The binder covers a surface of helices and neighboring loops on an ASCH domain-containing protein from Bacillota, where aromatic and aliphatic side chains lie among glutamates and exposed backbone groups.

Target sequence: MLGEKTATSSLYMLYNNEKLPKEGEYNIILNSKNEAKCITKTTKVYLKKFGEVSSEHAYKEGEGDKSLSYWSEVHERFFNECLASYNKKITLNYLVVCEEFELVHKIN

The binder is a 116-residue nanobody, whose framework carries three loops, CDR1, CDR2 and CDR3.

Starting sequence: EVQLVESGGGLVQAGGSLRLSCAASGSISGFAKMGWYRQAPGKQRVVVASISRGGIPGYSNSVKGRFTISRDNAKNTVYLQMNSLKPEDTAVYYCWLVYSPYSRYWGQGTQVTVSS

This is the structural model for those sequences.
């Protein structure tokens, strides 16, 4: 979270045709008291099949050892959890929304 | 950081209805799913219902047709309408929200008691 994480991944089907994140958008991040904590800017958005997510994207997510192997294991488990209520399992062909962002202002 | 506060639980007779609410504070615009777990005495938590960021609901088999999940994005609130309640629905109901495999939240729970 603190400066290492510059990307995130989400499962495209969960958007249900609602608007995806858009390059150039600013995001105000709130704490649990609804006070502004920081502002981020979305710098890149693209779709990739789950099996085609790059090691560069995994590194930018900044979690664990930042490897694609770690990213894949964690996201396979997470996406299966998300899909279970629809009686589905993740496959290599499911679309992943890959979003990159940068911290542009820290409040306080 | 997200805080979730449940309300709407209580005591109701079998066949009755309750509506649970879960108010979220903090940044929730990027969440993957929200929903409800319940935990009966001496049992593990089980998923009851969920709703995706795009509004796709999901239900466990035990509540399909009786419970309806919905959300009001303007109020950052998720609802669980529970109809045709049975004694086996008695549990503490927990609201939950997940952003990612690394960011998961749930509330303190609200008690639902269904008397026969």
């Amino acid at each position: 979270m603190l400066g290492e994480k510059t990307a995130t991944s989400s499962l495209y089907m969960l958007y249900n045709n609602e608007k995806l994140p858009k390059e150039g958008e600013y995001n105000i991040i709130l704490n649990s008291k609804n006070e502004a904590k920081c502002i981020t800017k979305t710098t890149k958005v693209y779709l990739k099949k789950f099996g085609e997510v790059s090691s560069e994207h995994a590194y930018k997510e900044g979690e664990g050892d930042k490897s694609l192997s770690y990213w894949s294991e964690v996201h396979e488990r997470f996406f299966n959890e998300c899909l279970a209520s629809y009686n589905k399992k993740i496959t290599l062909n499911y679309l992943v929304v890959c979003e990159e962002f940068e911290l542009v202002h820290k409040i306080n | 950081e997200v805080q979730l506060v449940e309300s709407g639980g209580g005591l109701v007779q079998a066949g009755g209805s309750l509506r649970l609410s879960c108010a979220a504070s903090g940044s929730i615009s990027g969440f993957a799913k929200m929903g409800w777990y319940r935990q009966a005495p001496g049992k593990q938590r089980v998923v009851v219902a969920s709703i995706s960021r795009g509004g796709i609901p999901g239900y466990s088999n035990s509540v399909k047709g009786r419970f309806t999940i919905s959300r009001d994005n303007a109020k950052n609130t998720v609802y669980l309408q529970m109809n045709s309640l049975k004694p086996e629905d008695t549990a503490v109901y927990y609201c939950w929200l997940v952003y990612s495999p690394y960011s998961r939240y749930w509330g303190q729970g609200t008690q639902v008691t269904v008397s026969s």

Residues are numbered sequentially along each chain, not by an antibody scheme. All structures and effects here are computed predictions, with no binding measured. Each variant makes one swap in the parent, the best design so far.

## Variant 1: S52->T

In CDR2, binder S52 rests against target L14 and hydrogen-bonds to its backbone. I'd call S52->T a heavy loser for predicted binding. Threonine contacts target Y86 instead, and binder R53 loses its hydrogen bond to target Y15. The added methyl group probably disturbs a close fit.

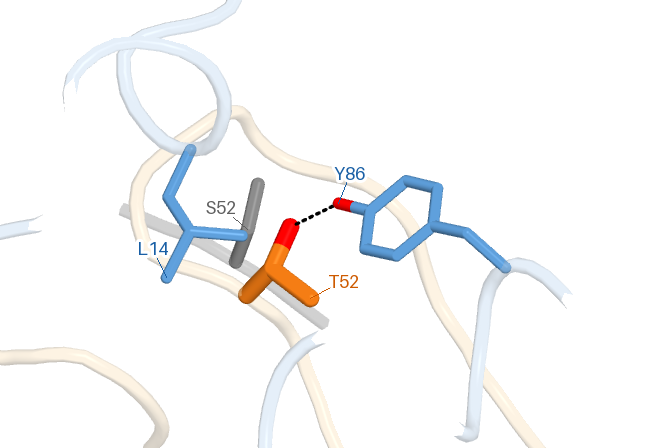
S52->T, with the old side chain gray, the new one orange, and target L14 and Y86 blue. Only one of the repeated predictions is pictured each time, with dashes for its possible hydrogen bonds; the text goes by what most predictions agree on, which may be fewer bonds.

## Variant 2: Y102->R

Binder Y102, in CDR3, lies against target E63, Y70, V74 and H75. With Y102->R, predicted binding is far down on the parent. Arginine forms a salt bridge with E63 but leaves the other three, suggesting that a charge pair cannot replace the ring's packing.

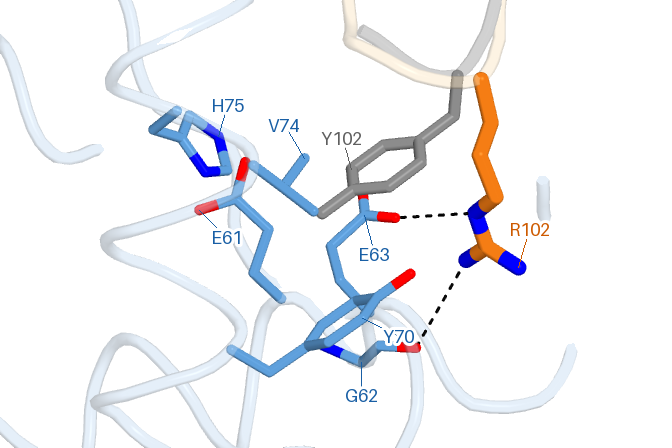
Y102->R beside target E63, Y70, V74 and H75.

## Variant 3: Y102->I

Isoleucine replaces the same ring beside target Y70, V74 and H75. What Y102->I produces is much weaker predicted binding. No reliable pose emerges, but hydrophobicity alone seems insufficient here.

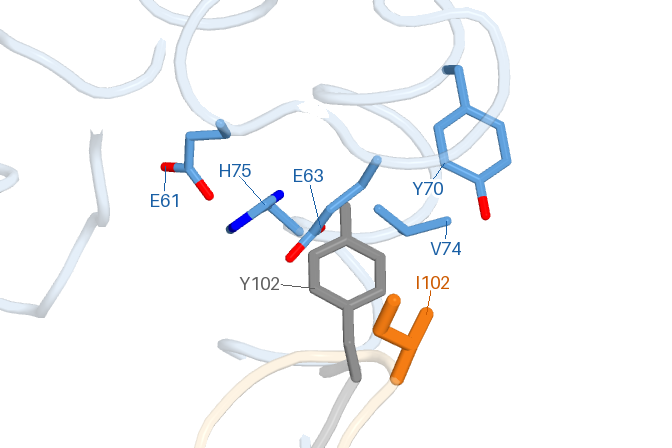
Y102->I with target E63, Y70, V74 and H75.

## Variant 4: G54->D

Binder G54, in CDR2, hydrogen-bonds through its backbone to target N16 and the backbone of target L14. I'd rate G54->D a large loss for modelled binding. The variant's placement is uncertain; a backbone this close to the target may leave little room for a side chain.

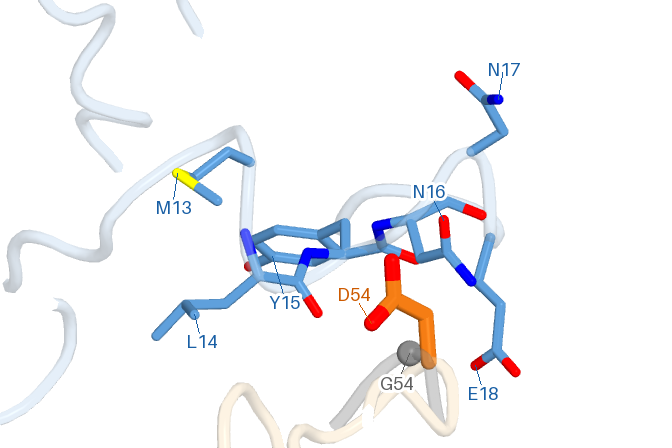
G54->D laid onto the parent's pose, near target L14, N16 and E18.

## Variant 5: Y102->S

Serine keeps a hydroxyl but removes the binder ring that meets target E63, Y70, V74 and H75. Y102->S sends expected binding far below the parent's. Serine only hydrogen-bonds to E63. Like arginine and isoleucine, it lacks the broad aromatic face this site apparently prefers.

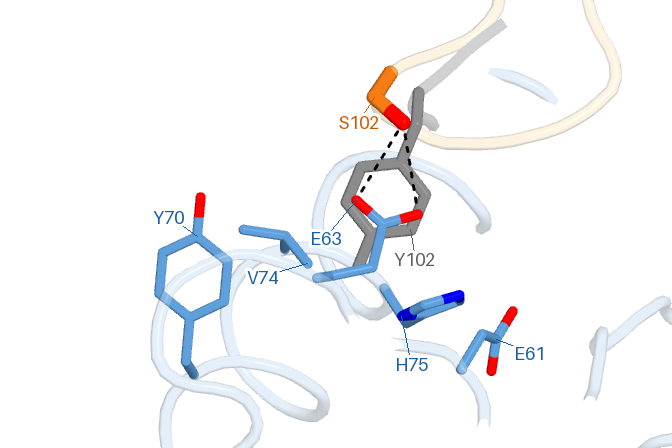
Y102->S near target E63, Y70, V74 and H75.

## Variant 6: A32->M

In CDR1, binder A32 touches target F78. What A32->M yields is essentially unaltered predicted binding, so the parent stays. Methionine reaches target S10, L11, L14, F78 and F79, while binder R53 loses its L14 packing and Y15 hydrogen bond. The gains and losses may cancel.

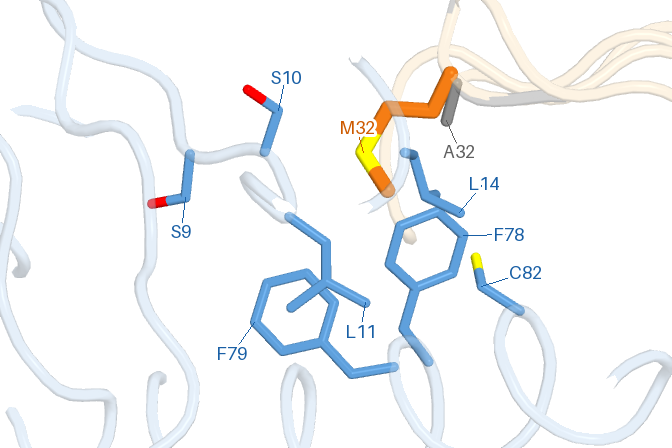
A32->M among target S10, L11, L14, F78 and F79.

## Variant 7: I56->L

Binder I56, in CDR2, packs against target N16 and Y86, and its backbone hydrogen-bonds to Y86. I'd call I56->L a winner for predicted binding, and this variant becomes the parent. Leucine keeps those contacts and adds target M13, although binder A32 eases away from target F78. Moving the side chain's branch outward plausibly improves the fit.

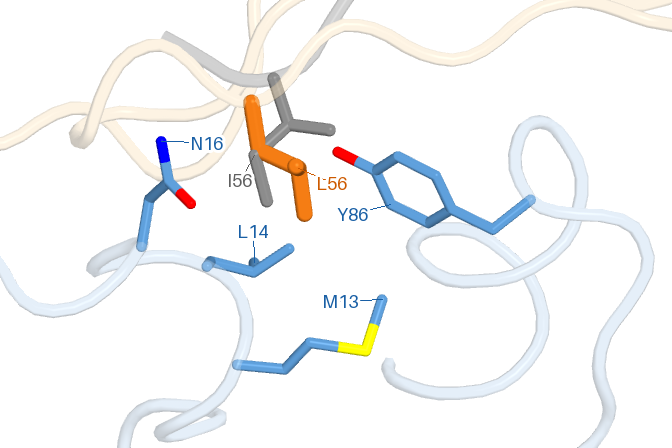
I56->L beside target M13, N16 and Y86.

## Variant 8: G58->V

Binder G58, also in CDR2, only grazes target S85 and Y86. With G58->V, computed binding drops far below the new parent's. There is no dependable pose to inspect. Valine may crowd the target loop or restrict a backbone shape that glycine allows.

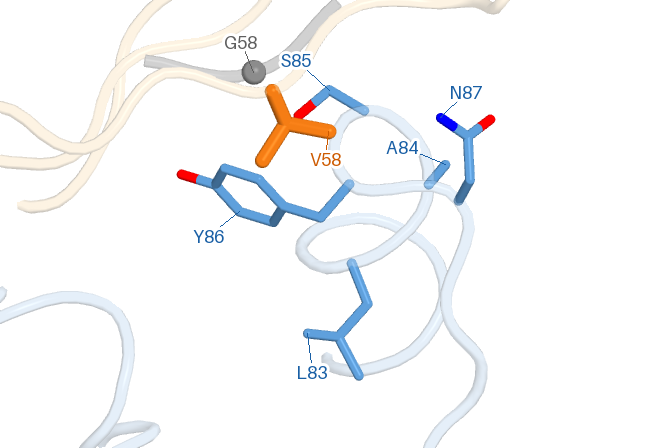
G58->V laid onto the parent's pose, by target S85 and Y86.

## Variant 9: G54->R

Arginine replaces the binder glycine whose backbone bonds to target L14 and N16. What G54->R produces is far weaker modelled binding, without a trustworthy pose. Since both charges fare badly, space or backbone geometry is the likelier constraint.

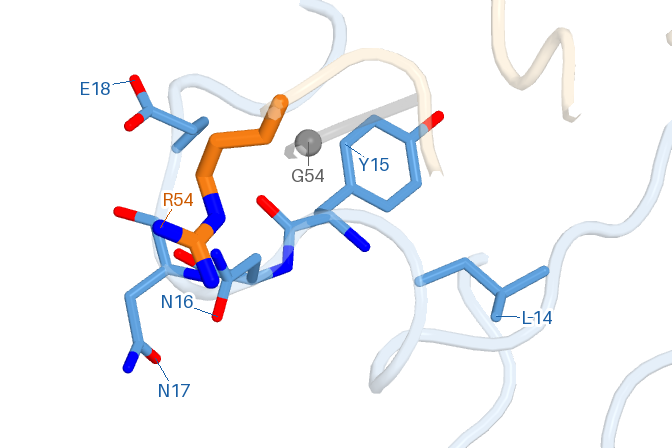
G54->R overlaid on the parent's pose, with target L14, N16 and E18.

## Variant 10: S50->E

Binder S50, in CDR2, hydrogen-bonds to target S85. I'd judge S50->E a major setback for predicted binding. Glutamate still bonds to S85 and also packs against it, so the contacts do not explain the result. Confining a larger, charged group may be costly.

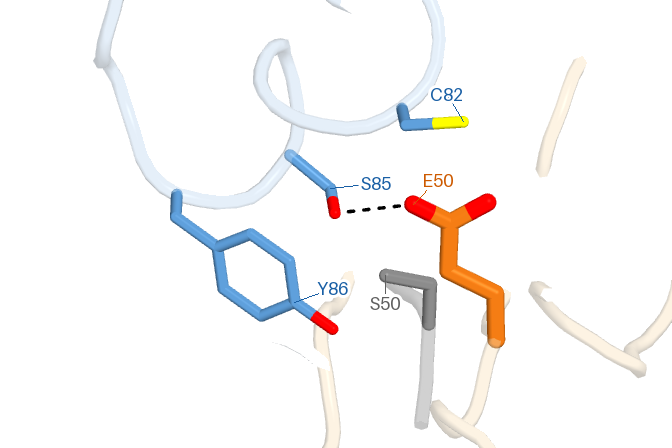
S50->E near target C82, S85 and Y86.

## Variant 11: A32->G

In this parent, binder A32 just brushes target L14 and F78. A32->G takes expected binding sharply down. Glycine holds no stable target contact, and binder R53 slips off L14. Given that methionine is tolerated, having a side chain here may help steady CDR1.

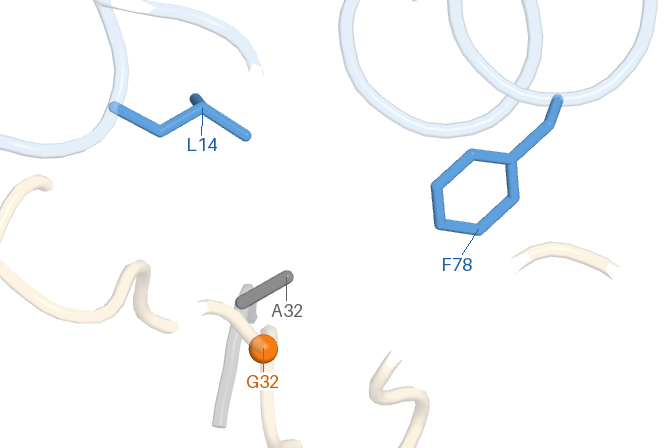
A32->G with target L14 and F78.

## Variant 12: L56->S

Binder L56 sits against target M13, N16 and Y86. What follows from L56->S is much weaker predicted binding. Serine touches only Y86 and loses the backbone hydrogen bond to it. It is probably too small and polar to fill leucine's place.

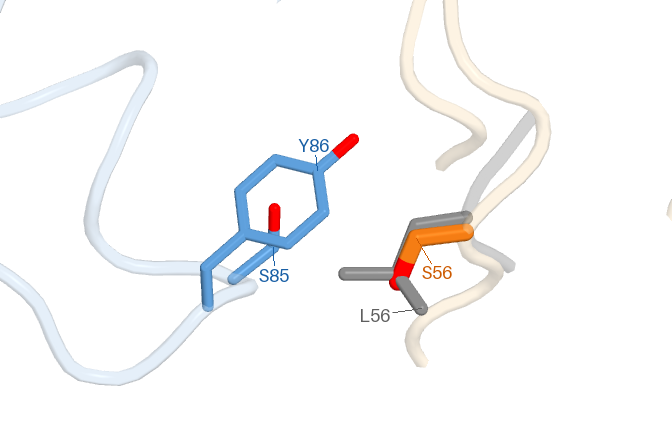
L56->S by target S85 and Y86, with the parent laid onto the variant's pose.

## Variant 13: S52->D

Aspartate replaces the binder serine that bonds to the backbone of target L14. I'd call S52->D a severe loser for computed binding. Its pose is unresolved, but together with threonine it suggests a site suited to serine's small size and hydroxyl.

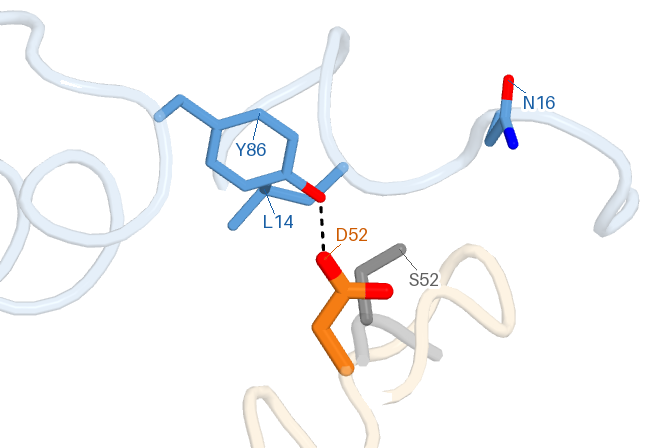
S52->D near target L14, N16 and Y86.

## Variant 14: G58->E

Glutamate goes where binder G58 skims target S85 and Y86. Under G58->E, predicted binding is far down on the parent. As with valine, no convincing pose results, so two quite different side chains point toward a need for glycine.

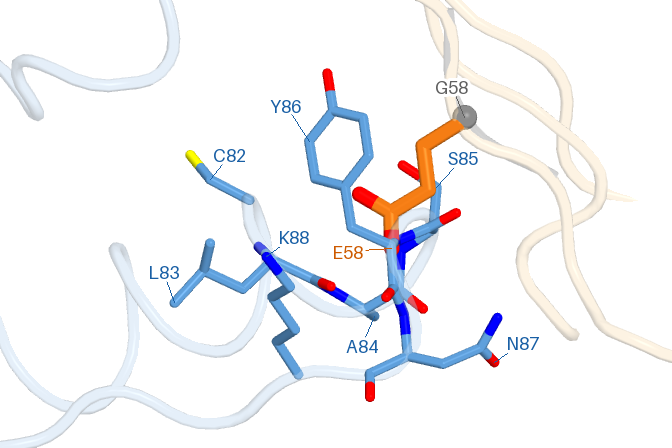
G58->E laid onto the parent's pose, beside target S85, Y86 and N87.

## Variant 15: L56->H

A polar ring replaces the binder leucine that contacts target M13, N16 and Y86. What L56->H gives is far weaker modelled binding. Histidine keeps N16 and Y86 but misses M13, and binder R53 leaves target L14. A salt bridge gained between binder R71 and target E18 apparently cannot offset the poorer fit.

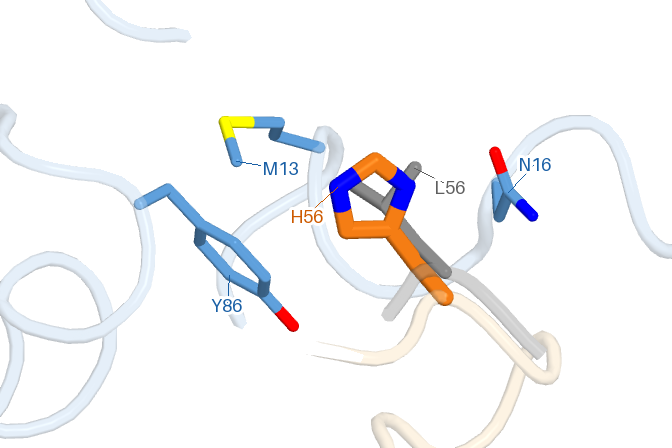
L56->H with target M13, N16 and Y86.

## Variant 16: Y105->N

Binder Y105, in CDR3, has no persistent contact with the target. I'd call Y105->N a loser for predicted binding, though by less than the earlier losses. Asparagine has none either, so contacts offer no explanation. The tyrosine may support the binder's own structure.

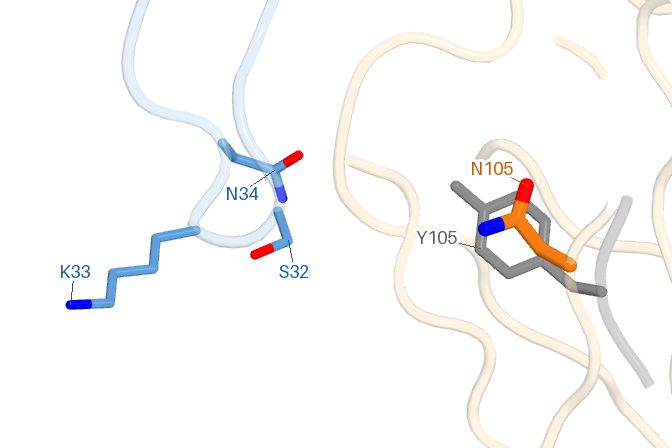
Y105->N with target S32, K33 and N34.

## Variant 17: Y59->H

Binder Y59, in CDR2, uses its backbone to hydrogen-bond with target N87 and the backbone of target S85. With Y59->H, predicted binding is up, and the swap joins I56->L in the parent. Both bonds persist, and binder framework residue N61 gains packing and a backbone hydrogen bond with N87. The benefit therefore seems indirect.

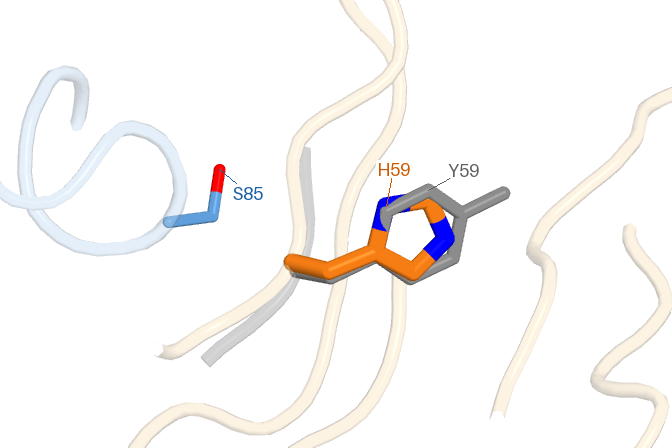
Y59->H beside target S85.

## Variant 18: L56->F

Binder L56 now rests on target N16 and Y86. What L56->F produces is much weaker expected binding. Phenylalanine adds target M13, but binder H59 and N61 lose their hold on target N87. Reaching M13 is thus not enough, and the bulky ring may displace the neighboring binder segment.

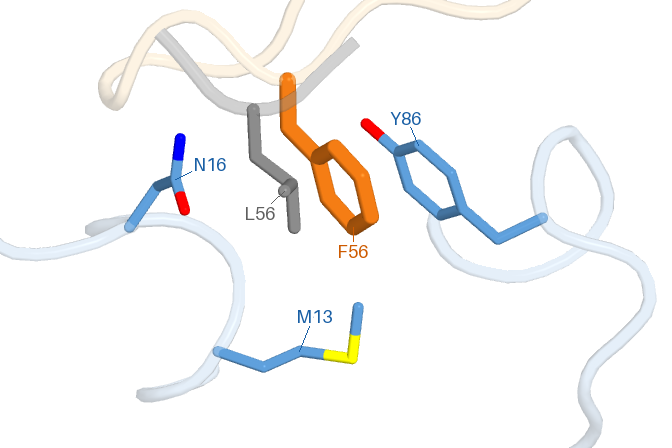
L56->F among target M13, N16 and Y86.

## Variant 19: G54->S

Serine adds a small side chain where binder G54 bonds to target L14 and N16. I'd count G54->S a large loss for predicted binding. Serine bonds to the L14 backbone and touches target Y15 and E18, but glycine's backbone bonds are gone and binder R53 stops packing against Y15. Even a small side chain seems to upset this loop.

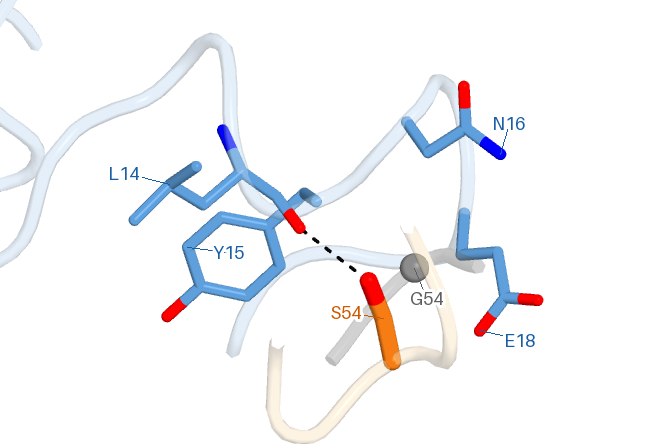
G54->S near target L14, Y15, N16 and E18.

## The resulting design

The best design is variant 17, carrying I56->L and Y59->H. Its predicted binding is far better than the starting design's, and its interface is modelled with confidence.

Final sequence: EVQLVESGGGLVQAGGSLRLSCAASGSISGFAKMGWYRQAPGKQRVVVASISRGGLPGHSNSVKGRFTISRDNAKNTVYLQMNSLKPEDTAVYYCWLVYSPYSRYWGQGTQVTVSS

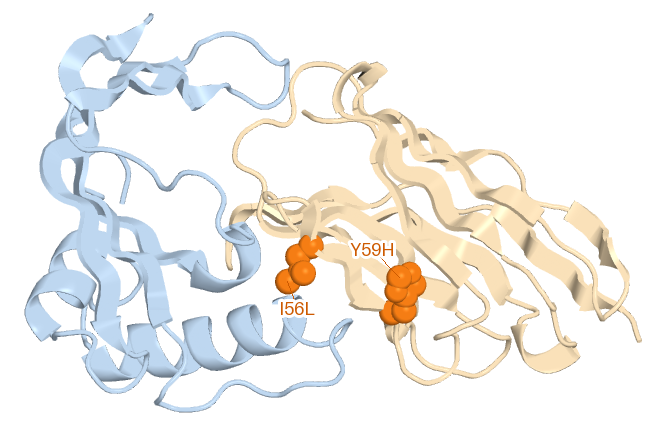
The final complex, with the target pale blue, the binder pale orange, and the side chains from I56->L and Y59->H as orange spheres.

## What this target wants

The predictions favor a CDR2 that fits closely against target L14 to N16 and S85 to N87, largely through hydrogen bonds involving backbone. On the binder, that means serines at 50 and 52, glycines at 54 and 58, a medium aliphatic leucine at 56, and histidine over tyrosine at 59.

In CDR3, they favor the aromatic Y102 beside target E63 and V74. Binder V98 and P101 cover target F78, binder R104 pairs with target E81, binder R53 engages target Y15, and binder K33 bonds to target C82, S85 and Y86, though no variant tests these positions.

The predictions argue against adding bulk or charge at the small CDR2 positions, putting serine or a ring at 56, stripping the side chain from 32, or giving up the tyrosines at 102 and 105. An extra contact is of doubtful value when it costs established ones elsewhere.